Our target was a DinB-like domain-containing protein, and our binder was a 67-residue helical minibinder.

Target sequence: MNQRPSEEEYAGSSGEYIRLVPDGNIIDILLAQEKQMIELLASLTESQAAYRYAEGKWTLKEVVGHITDAERVMTYRLLRFARGDQTPLTGFDQELFIPPFGSWTTAQLAEDYRAVRQSTITLLRGLPAEAWTRKGTANNLSITARALAYGIAGHEIHHMGVIRNRYLS

Starting binder: MTRRKRRIEELAEKFIEELPEEIKRRGTMTNREMNRLFREFRKENPDEFGDLFNVYIQKGLKELAKR

A model of the two together, with the target as the first chain:
């Protein structure tokens, strides 16, 4: 599916992420991101991975863990809405998810990220065409399966920009 | 409540407070309206946002709708 979601298919912070996604096949974009993330994690020293650019900010490891966990949540929403399940879904408190990543290695992060991205890819490849525009409600905000796929990609683009500009520069 | 969680709550309260009066009276807004207003808000508030921000926004909109 090469068509971008319209503004009616998402709301709030999702739009900021979606606008960052380049034109192209969304599955190919997600696969290219996987390659880039794995290369990044393989290149990090432990000092870089544990770095916080300011007090109160996440470590680089915690940012990567957040990217993976946010994908889990967004893919779960995507699954339900793409399958026609319109049960309203709640939001999540991302701060609760962060503490465990402090003890993870970059190898564990890479393994986890790859597994989650693979699961997203197989789900997307199996979607019938009409499923991509199915809409549901998350956090009382309306969103389509397509917008969630773009949101996953854009959310990662956003955080990779933060990593490059604040953690690795 | 953590410092990050409180900061996100404060940002959501600010966003609600800065909404146009028509939207505050109505207590709801369309996806298009939300996208435009959030885009403007981010220009002056370049913080990290997340799903929790949306949770607090929806809570605030429900409170406005009661009035």
């Amino acid at each position: 599916m090469n068509q971008r979601p319209s503004e009616e298919e998402y709301a709030g912070s999702s739009g900021e992420y979606i606008r960052l996604v380049p034109d192209g096949n969304i599955i190919d974009i997600l696969l290219a991101q996987e390659k880039q993330m794995i290369e990044l994690l393989a290149s990090l020293t432990e000092s870089q991975a544990a770095y916080r650019y300011a007090e109160g900010k996440w470590t680089l490891k915690e940012v990567v863990g957040h990217i993976t966990d946010a994908e889990r949540v967004m893919t779960y929403r995507l699954l339900r809405f793409a399958r026609g399940d319109q049960t309203p879904l709640t939001g999540f408190d991302q701060e609760l998810f962060i503490p465990p990543f402090g003890s993870w290695t970059t190898a564990q992060l890479a393994e986890d990220y790859r597994a989650v991205r693979q699961s997203t890819i197989t789900l997307l490849r199996g979607l019938p065409a009409e499923a991509w525009t199915r809409k549901g409600t998350a956090n009382n905000l309306s969103i389509t399966a397509r917008a969630l796929a773009y949101g996953i990609a854009g959310h990662e683009i956003h955080h990779m920009g933060v990593i490059r500009n604040r953690y690795l520069s | 409540m953590t410092r990050r969680k409180r900061r996100i709550e404060e940002l959501a309260e600010k966003f609600i407070e800065e909404l146009p009066e028509e939207i505050k009276r109505r207590g709801t807004m369309t996806n298009r309206e939300m996208n435009r207003l959030f885009r403007e808000f981010r220009k002056e508030n370049p913080d990290e946002f997340g799903d929790l921000f949306n949770v607090y926004i929806q809570k605030g909109l429900k409170e406005l709708a009661k009035r």

The target site comprised a stretch from E7 to E16, residues G91 to L96 and a strand-and-loop segment from A138 to S142, plus E55 and R77. It offered many acidic side chains and a few hydrophobic ones.

All the structures here were computed, and each outcome reflects a prediction about the interface rather than a measured affinity. We compared each mutant with the parent sequence, meaning the best design up to that point. The starting binder could not be placed reliably on the target.

## Mutant 1: Q58F

Q58F, in the binder's fourth helix, was predicted to strengthen binding greatly. The model now settled on a pose, with F58 against the target's N140 and L141. An aromatic ring probably covered that leucine better than a polar glutamine could. This mutant became the parent sequence.

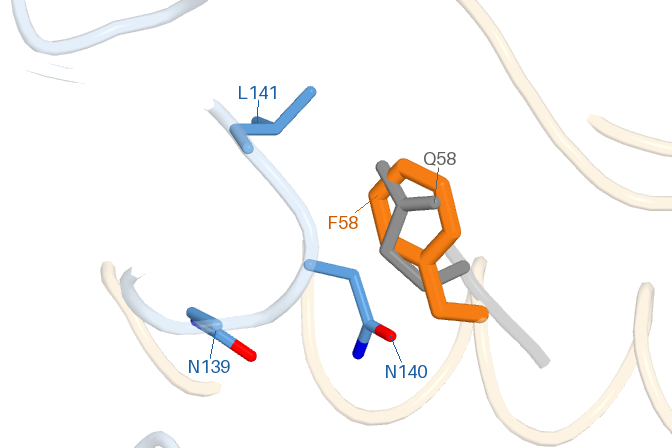
Q58F beside target N139, N140 and L141, with the old side chain in gray, the new one in orange and target residues in blue. These views use one predicted model apiece and draw its polar contacts as dashes; a bond that most other predictions lack is treated as absent in the text.

## Mutant 2: K5Q+F49Y

K5Q+F49Y was expected to enhance affinity. In the first helix, K5 had formed a salt bridge with target D93; Q5 made a hydrogen bond to it instead and stayed against E95. At loop position 49, a backbone hydrogen bond moved from target Y17 to S13. We could not divide the credit between the mutations, and both were carried forward.

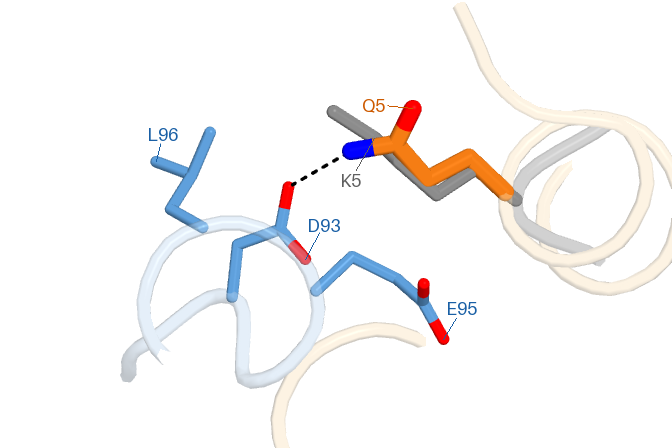
K5Q near target D93, E95 and L96.

## Mutant 3: N54R

With N54R, the model again predicted stronger binding. N54, in the fourth helix, had only grazed the target's N139 and L141. Arginine lay against both and hydrogen-bonded to the backbones of A11 and A138. Its reach thus linked two target segments, which apparently outweighed a lost contact between binder M34 and target G12. R54 joined the parent sequence.

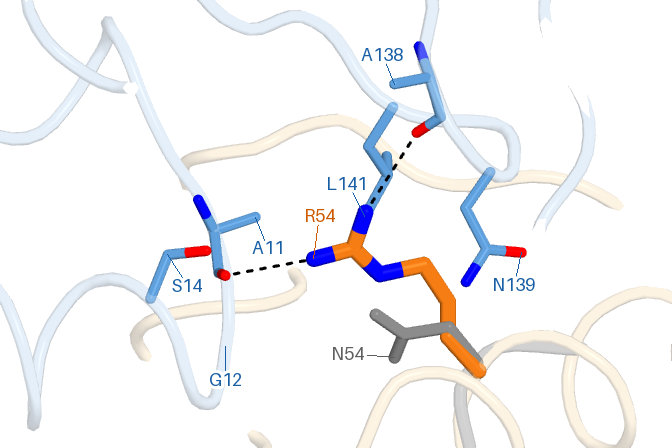
N54R among target A11, A138, N139 and L141.

## Mutant 4: D51A+R54L

D51A+R54L was expected to reduce affinity sharply. In the fourth helix, D51 had made a salt bridge with target R77 and hydrogen bonds to N139 and the F92 backbone. Alanine kept only the packing on F92 and a backbone hydrogen bond to N139. L54 still rested on target N139 and L141, but lost arginine's hydrogen bonds. Packing alone seemed insufficient, though either mutation could have dominated. We kept neither.

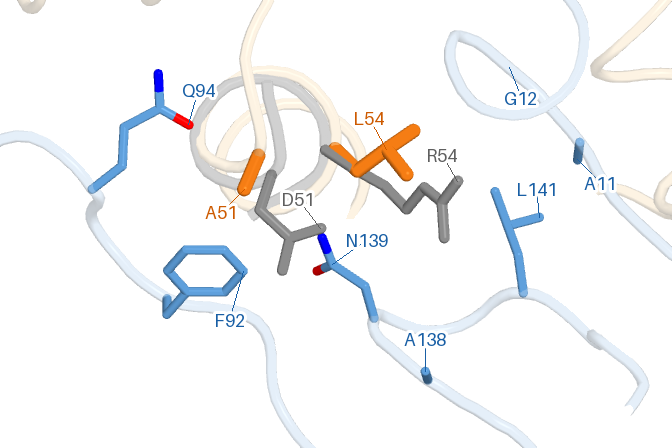
D51A+R54L with target A11, F92, A138, N139 and L141.

## Mutant 5: G50T

G50T was predicted to weaken binding severely. This loop glycine had only brushed target S13, yet threonine left the complex without a reliable pose. A branched side chain may have lacked room, or disfavored the backbone shape just before D51. Glycine stayed.

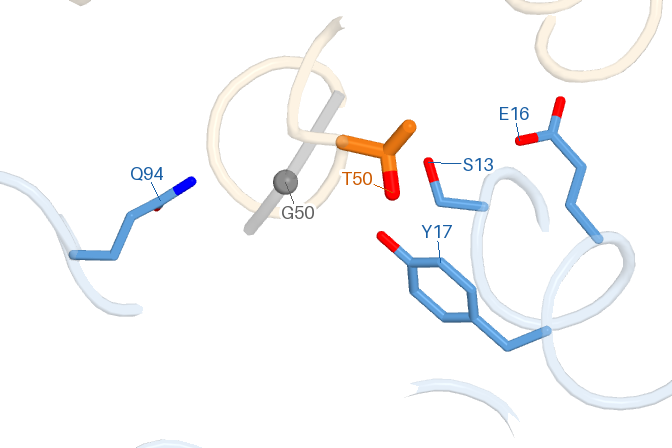
G50T laid onto the parent's pose, near target S13, E16, Y17 and Q94.

## Mutant 6: N45D

For N45D, we saw a large drop in expected affinity. Neither residue at this loop position touched the target consistently. Elsewhere, binder R4 and Y49 gained contacts, while Q5, N35 and R42 lost ones with target E95, E7 and E16, respectively. Extra negative charge might suit an acidic site poorly, but no direct contact explained the result. The parent sequence stood.

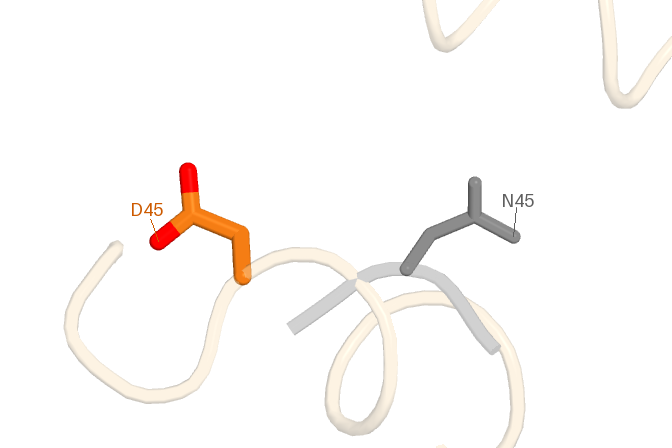
N45D with the old binder laid onto the new pose and no target residue close enough to draw.

## Mutant 7: E9I

E9I left predicted binding essentially unchanged. Neither side chain at this first-helix position made lasting contact with the target, which probably explained the tolerance. It was not carried forward.

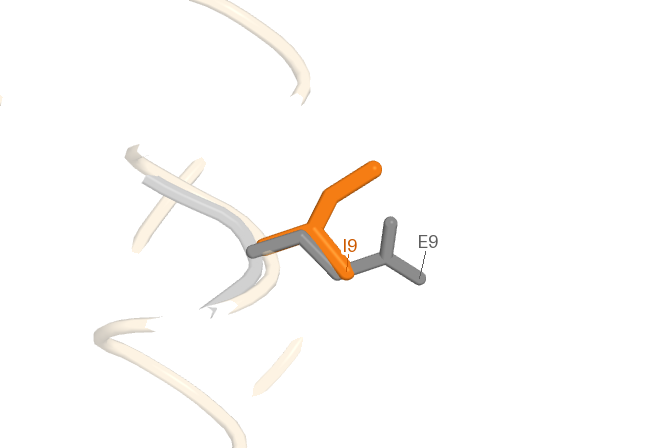
E9I, with no target residue near enough to show.

## Mutant 8: N45D+V55M

N45D+V55M was predicted to bind much more weakly. In the fourth helix, V55 had touched target G91, and methionine reached F92 as well. D45 again stayed clear of the target, and binder contacts with target E95 and E7 disappeared. Since N45D alone had fared badly, we could not blame methionine, but it provided no rescue. Both were dropped.

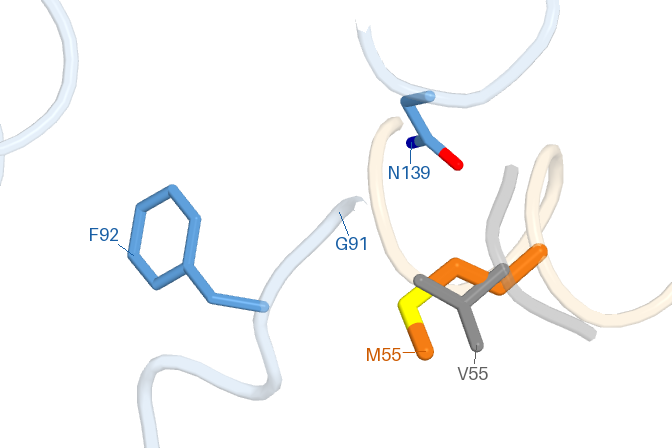
V55M beside target G91, F92 and N139.

## Mutant 9: M34L

M34L was expected to reduce affinity substantially. M34, in the third helix, had nestled against target A11 and L141; with leucine, no dependable pose emerged. Both are hydrophobic, so the fit probably relied on methionine's longer, flexible, unbranched shape. We retained M34.

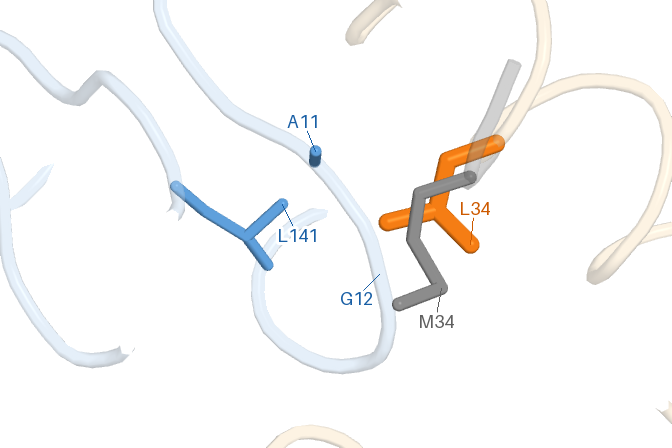
M34L near target A11, G12 and L141.

## Mutant 10: F58A

The prediction for F58A was far weaker binding. Removing the ring that covered target N140 and L141 left the binder's placement uncertain, as it had been with glutamine. This supported the idea that the position needed a large hydrophobic surface, and F58 remained.

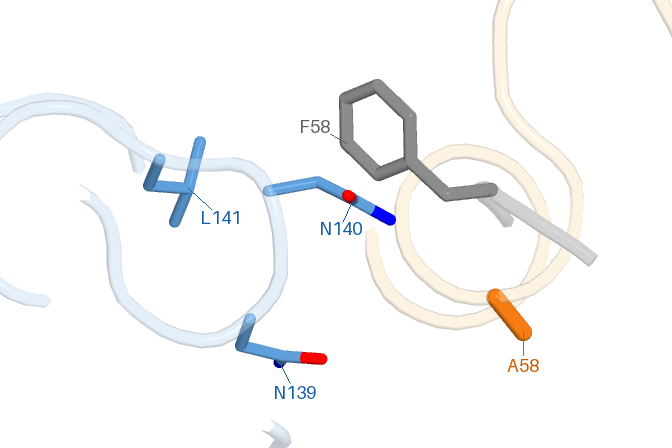
F58A beside target N139, N140 and L141.

## Mutant 11: L64A

L64A was predicted to weaken binding markedly. Position 64, late in the fourth helix, had no persistent target contact with either residue. Small rearrangements followed, including a hydrogen bond from binder R54 switching from target A11 to N139. Leucine may have supported the binder's own fold, but the contacts did not settle the cause. L64 stayed.

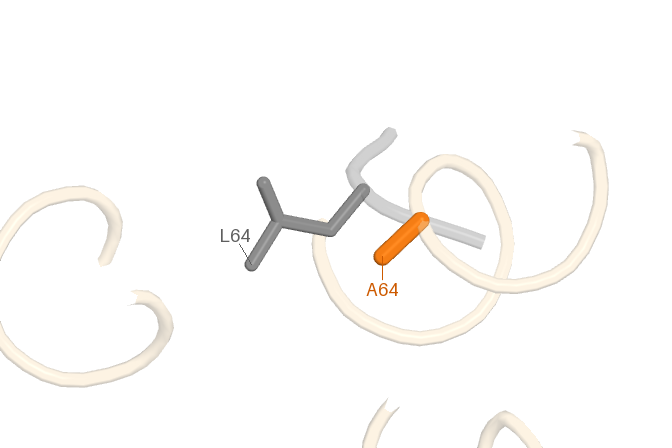
L64A, with no target residue within drawing range.

## Mutant 12: Q5E+E48K

Expected affinity fell steeply with Q5E+E48K. Q5 had hydrogen-bonded to target D93 and leaned on D93 and E95; glutamate lost those contacts, and the pose shifted. Repulsion between acids was a plausible cause. Loop position 48 made no regular target contact before or after, although an indirect effect remained possible. Neither mutation was adopted.

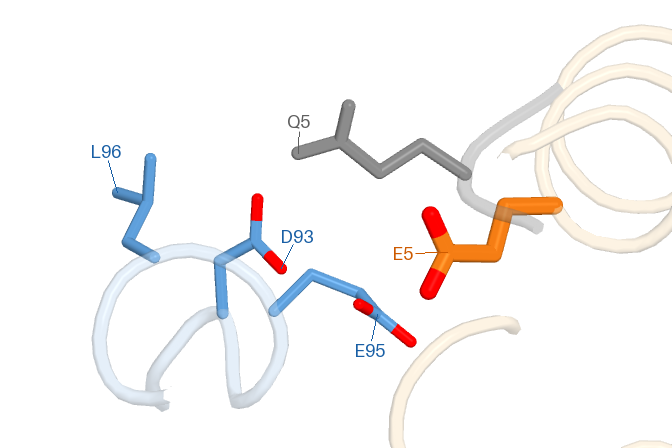
Q5E near target D93, E95 and L96.

## Mutant 13: R4W+V55L

R4W+V55L was expected to leave affinity about the same. In the first helix, tryptophan kept R4's contact with target E95 and added Q94. L55 extended valine's contact with target G91 to F92 and N139. Touching more residues brought no net predicted benefit, so the parent sequence was unchanged.

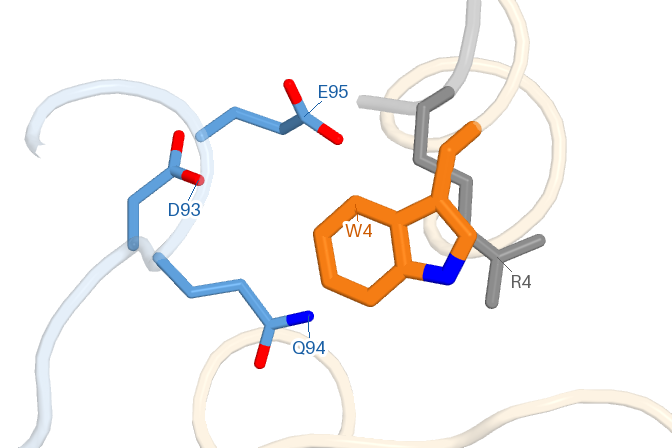
R4W alongside target D93, Q94 and E95.

## Mutant 14: N31L

N31L was predicted to weaken binding drastically. N31, in the third helix, had hydrogen-bonded to the backbones of target E8 and S142 while touching Y10, A11 and S142. Leucine's side chain is similar in size but cannot make those bonds, which probably explained why the model no longer found a convincing pose. We kept asparagine.

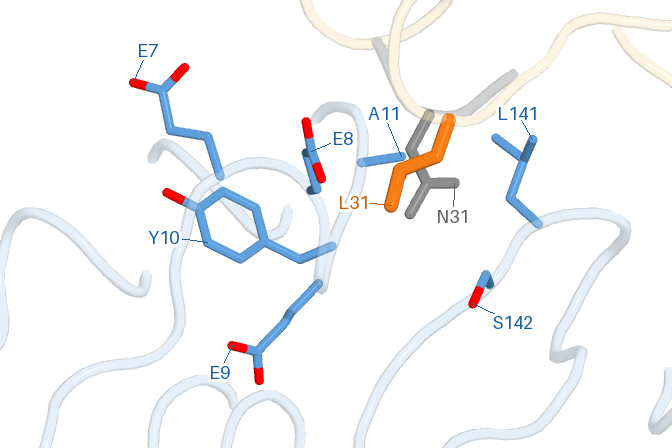
N31L laid onto the parent's pose, among target E8, Y10, A11 and S142.

## Mutant 15: R42H+V55N

R42H+V55N was expected to reduce affinity. R42, in the third helix, had formed a salt bridge with target E16, which the shorter, mostly neutral histidine hardly reached. N55 stayed against target G91 and added a hydrogen bond to N139. The lost salt bridge was a likely cost, but neither mutation was tested alone, and neither was kept.

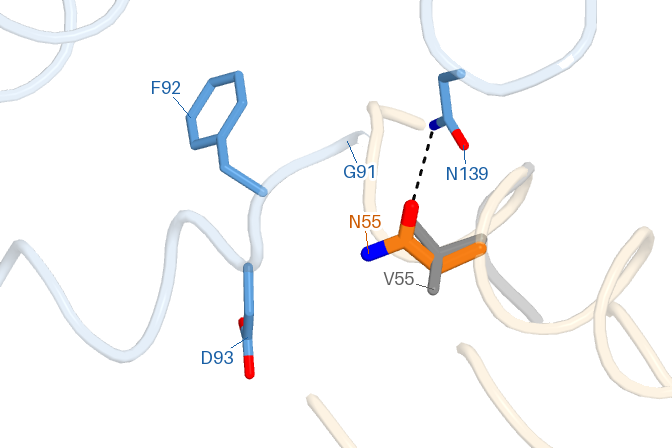
V55N beside target G91, F92, D93 and N139.

## Mutant 16: Y49H+F58V

Y49H+F58V gave much weaker predicted binding. H49 lost tyrosine's now-faint contact with target S13, and V58 touched N140 but no longer L141. The pose shifted, and binder R4 and Q5 lost contacts with target E95. This fitted a need for bulk at position 58, though histidine may have contributed. The parent sequence stood.

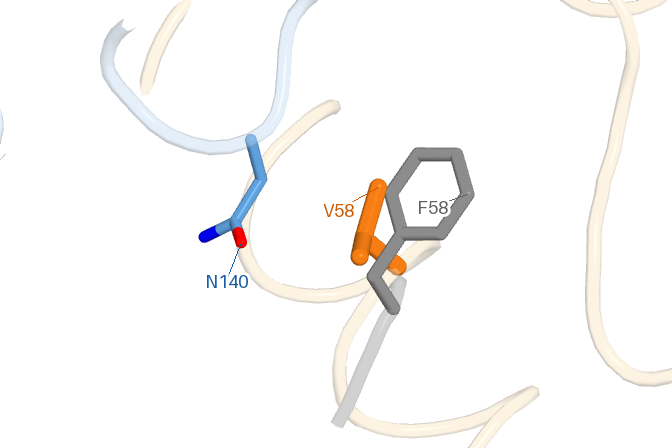
F58V near target N140, with the old binder laid onto the new pose.

## Mutant 17: T30F+F38R

T30F+F38R was expected to reduce affinity greatly. The loop residue T30 had just skimmed target L141, while F38, in the third helix, had lain against G12 and S13. The mutant could not be placed with confidence. Crowding at position 30 or loss of the flat ring at 38 could have been responsible. We discarded both mutations.

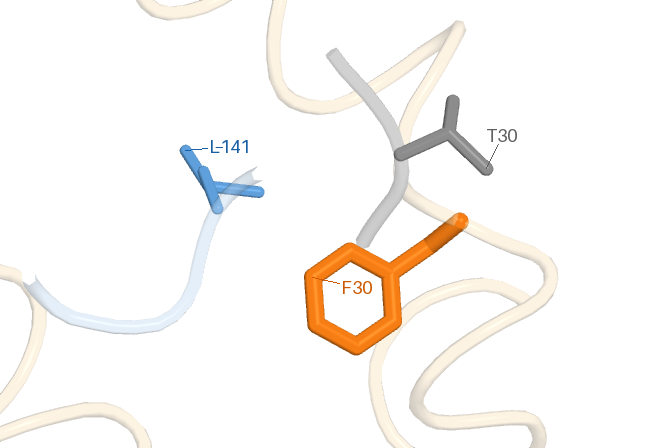
T30F laid onto the parent's pose, beside target L141.

## The design and its target

The best design was mutant 3, carrying K5Q+F49Y+N54R+Q58F. It had a confidently modelled interface and was predicted to bind far more strongly than the starting binder.

Final binder: MTRRQRRIEELAEKFIEELPEEIKRRGTMTNREMNRLFREFRKENPDEYGDLFRVYIFKGLKELAKR

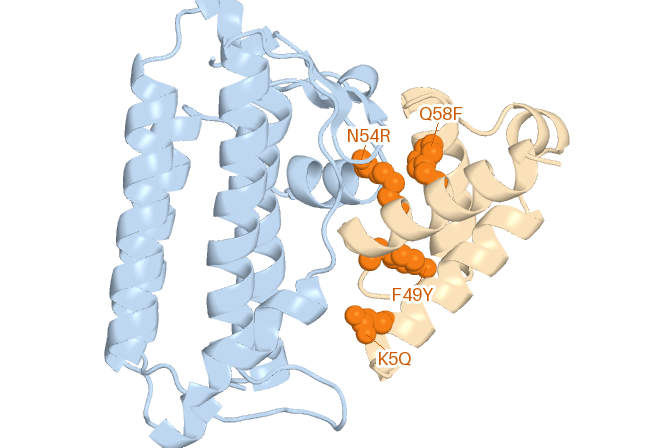
The final complex, with the target in pale blue, the binder in pale orange and side chains that differ from the start as orange spheres.

So what did this target want? The predictions favored hydrophobic cover for target L141, from an aromatic ring at binder position 58 and methionine at 34. Around it, they favored polar side chains that reached the target's backbone: asparagine at 31 and arginine at 54. Binder N35 made similar bonds, and F38 covered target G12 and S13, though neither was tested alone.

Charge pairing appeared useful too, with binder D51 facing target R77 and binder R42 facing E16, but that evidence came from double mutants. Binder R3 and R32 made untested salt bridges to target E55 and E8. Near target D93 and E95, the favored design had a neutral glutamine at position 5.

The predictions argued against shrinking F58, swapping leucine in for N31 or M34, putting threonine at G50 and, less certainly, placing an acid at position 5. Extra bulk at 4 and 55 brought no net gain. Finally, they favored keeping N45 and L64, which mattered even without steadily touching the target.